A binder for this site on orotate phosphoribosyltransferase, from a marine metagenome, has to cover a chemically mixed surface. Greasy helical side chains lie beside charged ones, and an extended stretch of backbone offers hydrogen bonds. The problem is to bury nonpolar surface without stranding polar groups. All structures and binding outcomes here are computed from modelled interfaces, not measured.

Target sequence: MIYGHFILSSGLRSDAYFQCAKVLQYPEYLTMFGEILSNHFKSYSVDKVISPALGGIVLGTEVGRQLGVKTIFCERIDQNMKLRRGFTIKEGEKILIIEDVLSTGGSLKEVMKLVNHHRGIVCGIGVIVDRSSSKIDLHEEFFSVTKQVANIFSPEDIPDSLRNIPPTKPGSKNIDV

Starting binder: QESPEEFSERVLRKAFELLFDGYPVEFPGSSSSSSSGYRLEMSDEALKQFQEAVEKHRKALEKYLQ

Modelled complex:
């Protein structure tokens, strides 16, 4: 296993980093991941797809396109997830939540609260990579393309294996592939 | 000749190596003997769906992976 010391956007630390944008820039991969997710959820009577900005927008749009439903996104404004741009959720609409990567589940819990606040029904949650701890219970209808075992730490509780590795922000590396 | 399963594994490996910024990736049951890389798990459903998608898009993917 290749390790690093990464600073996540939440301020938390991780020994692994994912760049879904690096794979989703390729049309064939975007289409394929969209198909895997939409085929799983096609029997769920999905009315609309929602994704948290920015990380979920590209994937959410493709899934919605393949399901033949509207896609919307929510944005964090003053620490709160909100619908903007005139996006709406009607009472009783069945809403599929799409995200590229699940880490702590905090953002997805906030999207679920937002949907419920608008009296929509979360019918499922789909992600490409589930890197959460096995103890996160978000929704009965959760589907991930893959699960990765990764550790996430608070800055105060960095394990010895990471303590001497200089932390870096994800996506700052210049790595040949 | 490369079987459909072999081609699908190549596509899977490439896609997830891009996710890990080029670092090697290991799956349970992989033929790789590497002791390094990110460990990934896929459900039977996810793997089946991935394999079906790969075959559907085979021509475009062949040009891509070379």
């Amino acid at each position: 296993m290749i390790y690093g010391h990464f600073i996540l956007s939440s301020g938390l630390r991780s020994d692994a980093y994912f760049q879904c944008a690096k794979v989703l820039q390729y049309p064939e991969y975007l289409t394929m991941f969209g198909e895997i997710l939409s085929n799983h959820f096609k029997s769920y009577s999905v009315d609309k797809v929602i994704s948290p900005a920015l990380g979920g927008i590209v994937l959410g749009t493709e899934v919605g396109r393949q399901l033949g439903v509207k896609t919307i996104f929510c944005e964090r404004i003053d620490q709160n997830m909100k619908l903007r741009r005139g996006f709406t959720i009607k009472e009783g609409e069945k809403i599929l939540i799409i995200e590229d990567v699940l880490s702590t589940g905090g953002s997805l819990k906030e999207v679920m609260k937002l949907v419920n606040h608008h009296r929509g029904i979360v019918c499922g949650i789909g992600v490409i990579v589930d890197r959460s701890s096995s103890k996160i219970d978000l929704h009965e209808e959760f589907f991930s393309v893959t699960k990765q075992v990764a550790n996430i730490f608070s800055p105060e509780d960095i394990p010895d294996s990471l303590r001497n590795i200089p932390p870096t922000k994800p996506g700052s590396k210049n790595i040949d592939v | 000749q490369e079987s459909p399963e072999e081609f699908s594994e190549r596509v899977l490996r490439k896609a997830f190596e891009l996710l890990f910024d080029g670092y090697p990736v290991e799956f349970p049951g992989s033929s790789s003997s590497s002791s390094s890389g990110y460990r990934l798990e896929m459900s039977d459903e996810a793997l089946k769906q991935f394999q079906e998608a790969v075959e559907k898009h085979r021509k475009a993917l062949e040009k891509y992976l070379q």

The binder meets the target with two helices and an intervening strand. Substitutions always refer to the binder, and each mutant is compared with the baseline, the best design so far.

## P24W, V54L and Y64K

Loop residue P24 grazes target I2, while in the second helix V54 rests on target M32 and Y64 on target Y26 and Y29. Together, the substitutions are computed to be unfavorable. The pose shifts: W24 finds no steady partner, L54 keeps M32, and K64 trades the tyrosines for a salt bridge with target E28. Lost aromatic packing may matter, but no substitution is isolated.

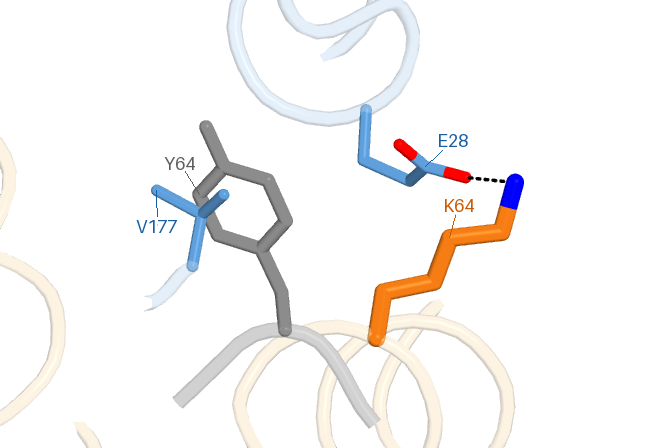
Y64K near target E28 and V177, with the old binder overlaid on the new pose; old side chains are gray, new ones orange and target residues blue. Throughout, dashed lines are the polar contacts of just the one model drawn; the description keeps to bonds found in a majority of the models.

## Q49P, L61R and L65V

In the second helix, Q49 touches target I36 and hydrogen-bonds to N39. L61 lies against target E28, Y29 and M32, and L65 brushes Y29. Predicted affinity is far lower, and no reliable pose emerges. A helix-breaking proline and a charge in a greasy contact are both plausible causes.

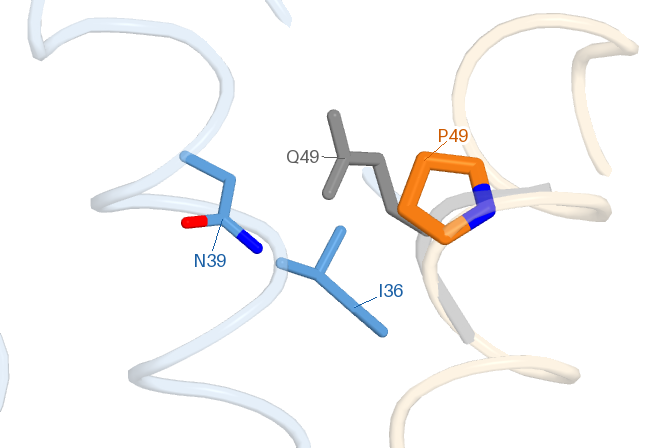
Q49P with target I36 and N39.

## E41L

Strand residue E41 makes backbone hydrogen bonds to target T146 and K147. Leucine is expected to reduce affinity. It keeps those bonds and adds packing on target V149, so the contacts do not explain the loss.

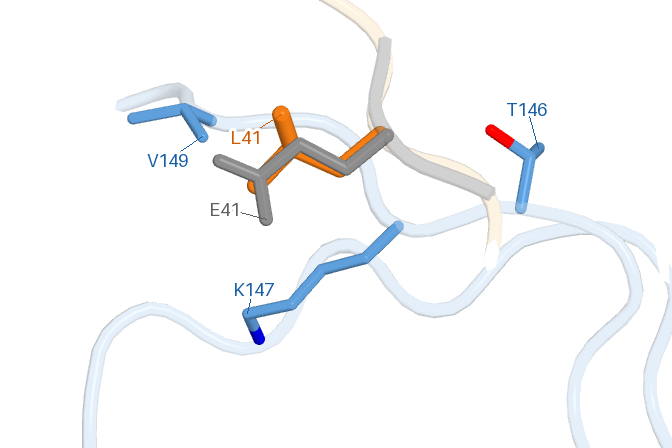
E41L with target T146, K147 and V149.

## E41Y

Tyrosine now replaces the same backbone-paired glutamate. Predicted affinity is lower. The bonds again survive and the ring reaches target V149, suggesting that extra nonpolar contact here is not enough.

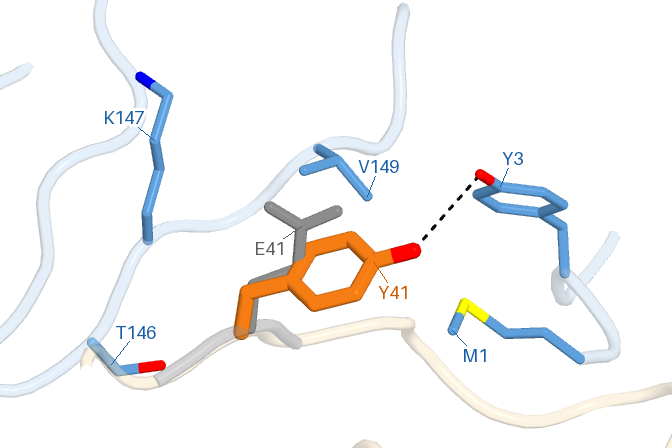
E41Y, old binder overlaid on the new pose, with target M1, Y3, T146, K147 and V149.

## F20S

F20, in the first helix, packs against target F18 and Q148. With serine, predicted affinity is essentially unchanged, and the baseline stays. S20 only skims target Y17, but binder V11, L18 and L19 gain contacts that may offset the missing ring.

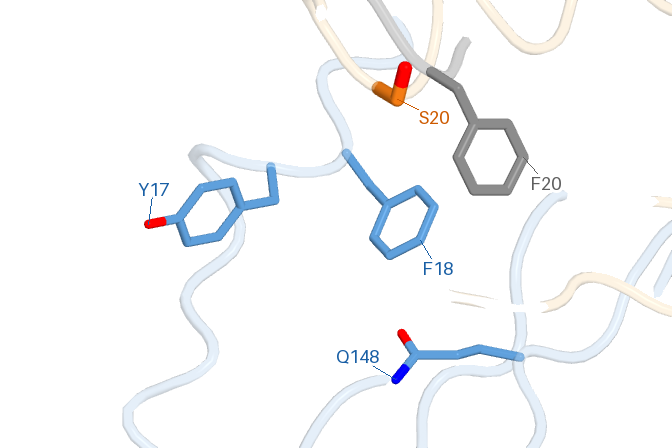
F20S with target Y17, F18 and Q148.

## E41D

This substitution shortens E41, which pairs with target T146 and K147, while keeping its charge. It is computed to be unfavorable. D41 retains the backbone bonds and packs on K147, but binder L19 loses target V23. Negative charge alone apparently cannot stand in for glutamate.

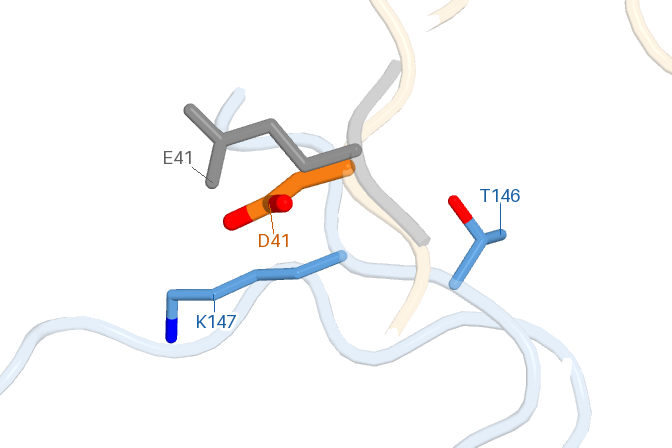
E41D with target T146 and K147.

## V54N

Asparagine replaces the helical valine that sits on target M32. This is expected to reduce affinity sharply, and the complex cannot be modelled with confidence. An amide probably fares badly against methionine, where it would shed water without gaining good hydrogen-bond partners.

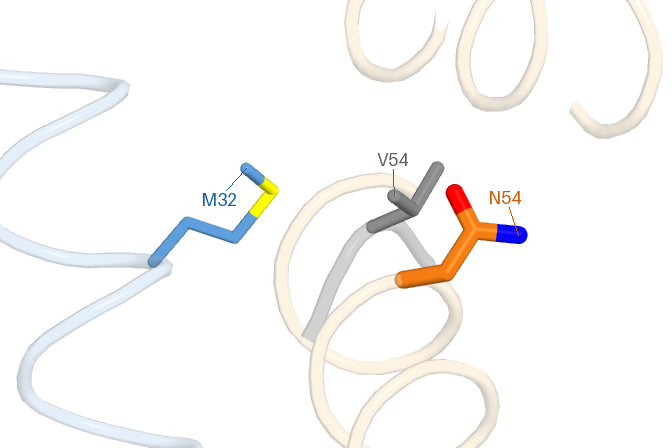
V54N with target M32.

## E45Q

Early in the second helix, E45 hydrogen-bonds to target H40 and packs on H40 and F143. Predicted affinity is lower with glutamine. The hydrogen bond persists, but the packing goes, as does binder Q49's bond to target N39. The carboxylate may seat this end of the helix better.

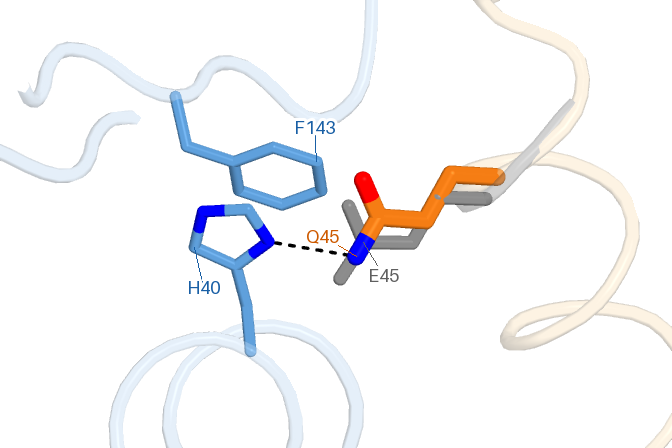
E45Q with target H40 and F143.

## F20W

Tryptophan enlarges the ring lying against target F18 and Q148. The substitution is computed to be unfavorable. W20 keeps F18 but exchanges Q148 for target A16. Since serine is tolerated, awkward bulk is a likelier cause than the lost contact.

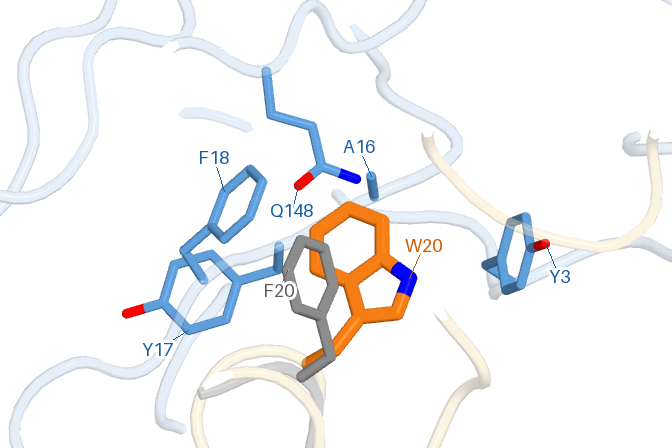
F20W with target Y3, A16, Y17, F18 and Q148.

## R39A

Strand residue R39 has only glancing contact with target K147, Q148 and V149. Alanine is expected to reduce affinity. It still brushes K147 and Q148, and such faint contacts explain little; alanine may support the strand less well.

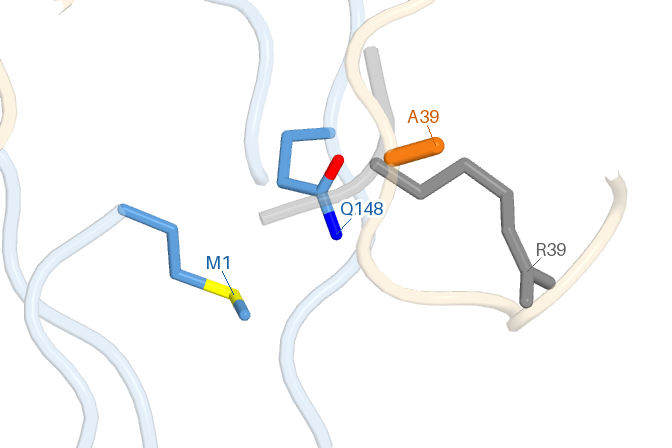
R39A with target M1 and Q148.

## K56I

K56, in the second helix, forms a salt bridge with target E35. Isoleucine is computed to be about neutral and is not kept. It makes no lasting target contact, so the bridge seems to contribute little, as is common for ion pairs exposed to water.

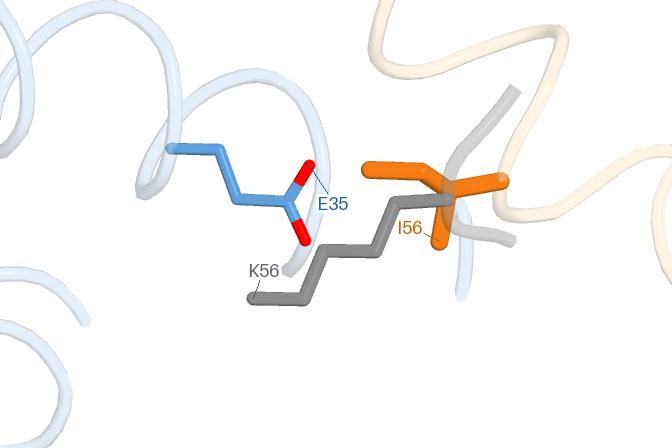
K56I with target E35.

## D21G, G37V and H57N

In the loops, D21 forms a salt bridge with target K22 and G37 grazes target M1. Helical H57 packs on and hydrogen-bonds to target E35. Predicted affinity is lower for the combination. G21 loses the bridge, V37 has no steady partner, and N57 keeps the hydrogen bond without the packing. Any of these could be responsible.

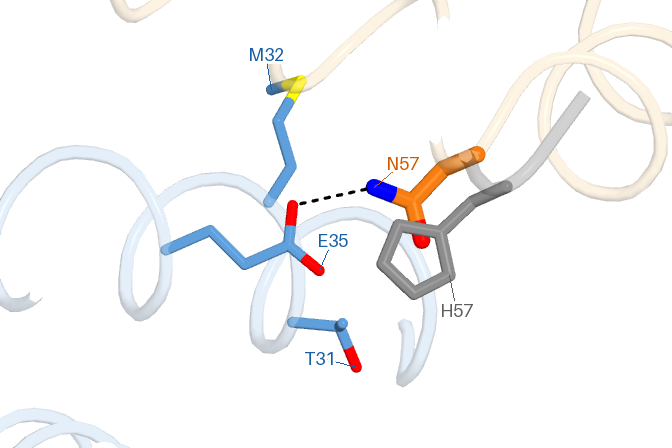
H57N with target T31, M32 and E35.

## Q49L

Here Q49, which touches target I36 and bonds to N39, is changed alone. Leucine is computed to be favorable, and this mutant becomes the baseline. L49 gives up the hydrogen bond and packs on target I36 and H40, while binder E45 stops packing on H40. Covering this partly greasy surface with a good helix former seems worth more than the polar bond.

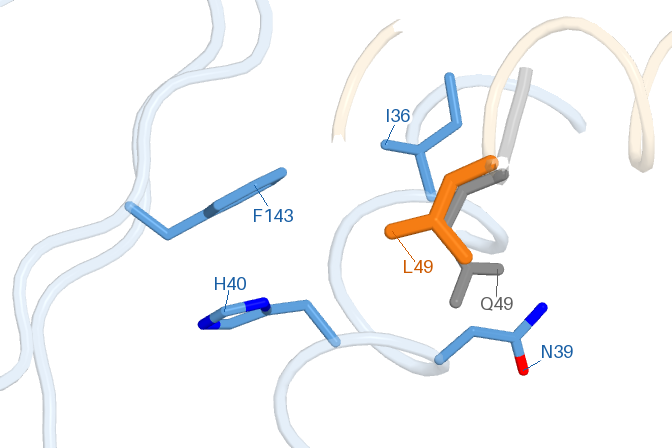
Q49L with target I36, N39, H40 and F143.

## A15V, A53V and A60P

In the baseline's first helix, A15 touches target Y29 and F33; in the second, A53 touches target M32 and A60 target E28. The set is expected to enhance affinity, and all three are carried forward. V15 additionally reaches target V23, V53 adds target E35 and I36, and P60 stays on E28. Fuller packing may outweigh losses elsewhere, including binder E41's bond to target T146, though credit cannot be divided.

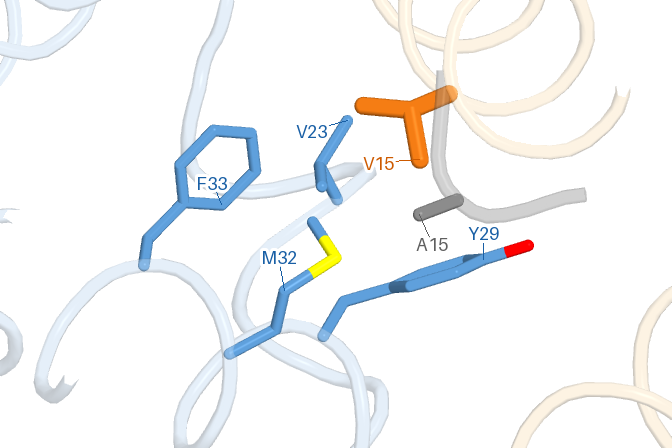
A15V with target V23, Y29, M32 and F33.

## G37S

Loop residue G37 has no steady target partner in this baseline. Serine leaves predicted affinity about level and is not adopted. It skims target M1, Q148 and V149, and binder Y38 and L40 gain packing, apparently to little effect.

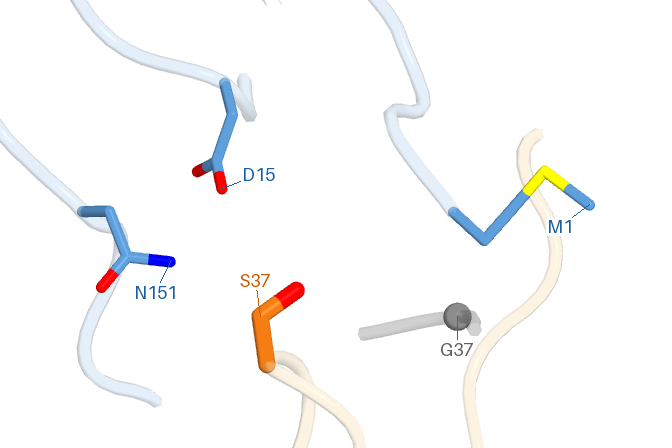
G37S, old binder overlaid on the new pose, with target M1, D15 and N151.

## E41Q

E41 now pairs only with the backbone of target K147. Glutamine is computed to be roughly neutral, so glutamate stays. Q41 regains the bond to target T146 and packs on K147. A long polar side chain may suit this position regardless of charge, although leucine, tyrosine and aspartate were tried on an earlier baseline.

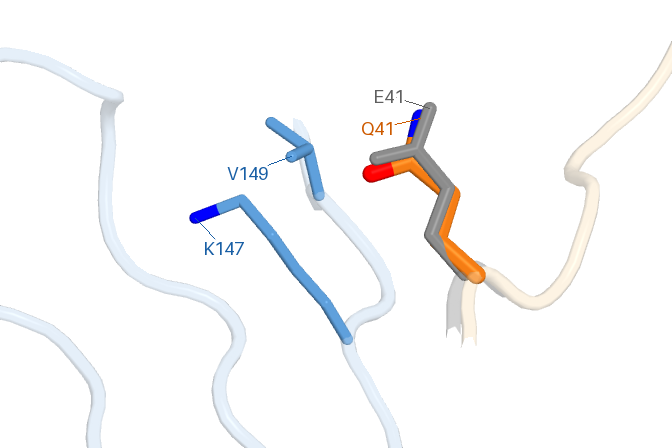
E41Q with target K147 and V149.

## L19Y

L19, in the first helix, packs on target F18, C20 and V23. Predicted affinity is higher with tyrosine, which is kept. Y19 leaves V23, holds F18 and C20, adds target Q19 and V129, and hydrogen-bonds to target Q148. Binder Y23 and S36 also gain contacts. The ring probably fills this space better while placing its hydroxyl near a polar partner.

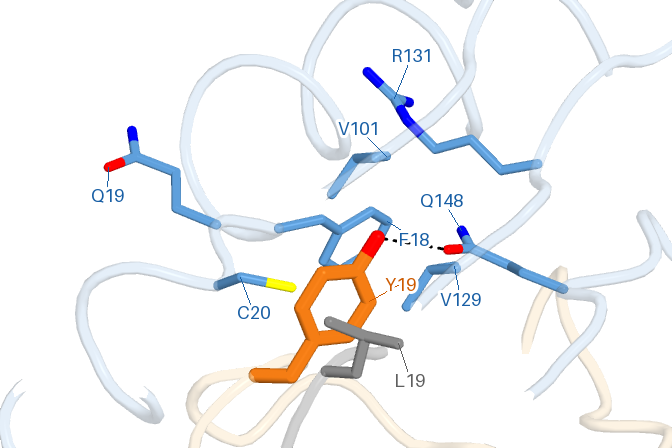
L19Y with target F18, Q19, C20, V101, V129, R131 and Q148.

## The resulting design

The best design carries A15V, L19Y, Q49L, A53V and A60P. Its interface is modelled with confidence, and its predicted affinity is far higher than that of the start.

Final binder: QESPEEFSERVLRKVFELYFDGYPVEFPGSSSSSSSGYRLEMSDEALKLFQEVVEKHRKPLEKYLQ

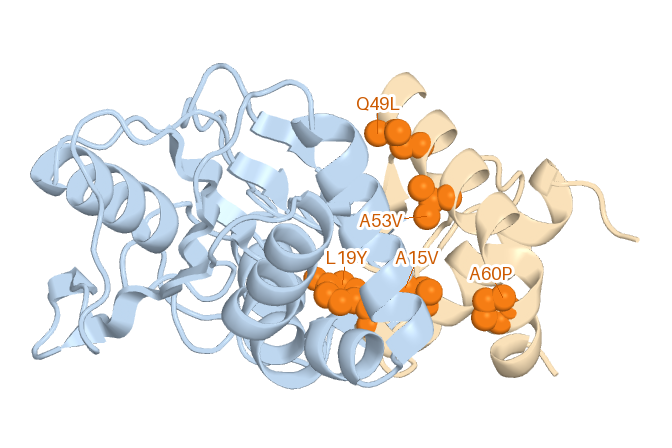
The whole final complex, with the target pale blue, the binder pale orange and changed side chains as orange spheres.

## What the target wants

The predictions favor nonpolar coverage of the target's helical patch around Y29, M32, F33 and I36. Binder V11, V15, F16, L18, F50, V53, V54, L61 and Y64 supply it, though most were never varied alone. The clearest individual gains are leucine at binder position 49, beside target H40 and F143, and tyrosine at 19, which combines packing with a hydrogen bond to target Q148.

Along the binder strand, the models favor backbone pairing with target K147 and V149, arginine over alanine at 39, and glutamate or glutamine at 41. Binder position 45 prefers glutamate to glutamine beside target H40. The binder's K56 salt bridge and F20 ring each appeared dispensable when tested.

The predictions argue most clearly against asparagine at binder position 54, and also against tryptophan at 20 and leucine, tyrosine or aspartate at 41. Proline at 49 and arginine at 61 are suspect but were only tried together, and proline at 60 is tolerated in its combination. Added contacts alone do not ensure higher predicted affinity; the gains come with side chains that match the shape and polarity of the surface they cover.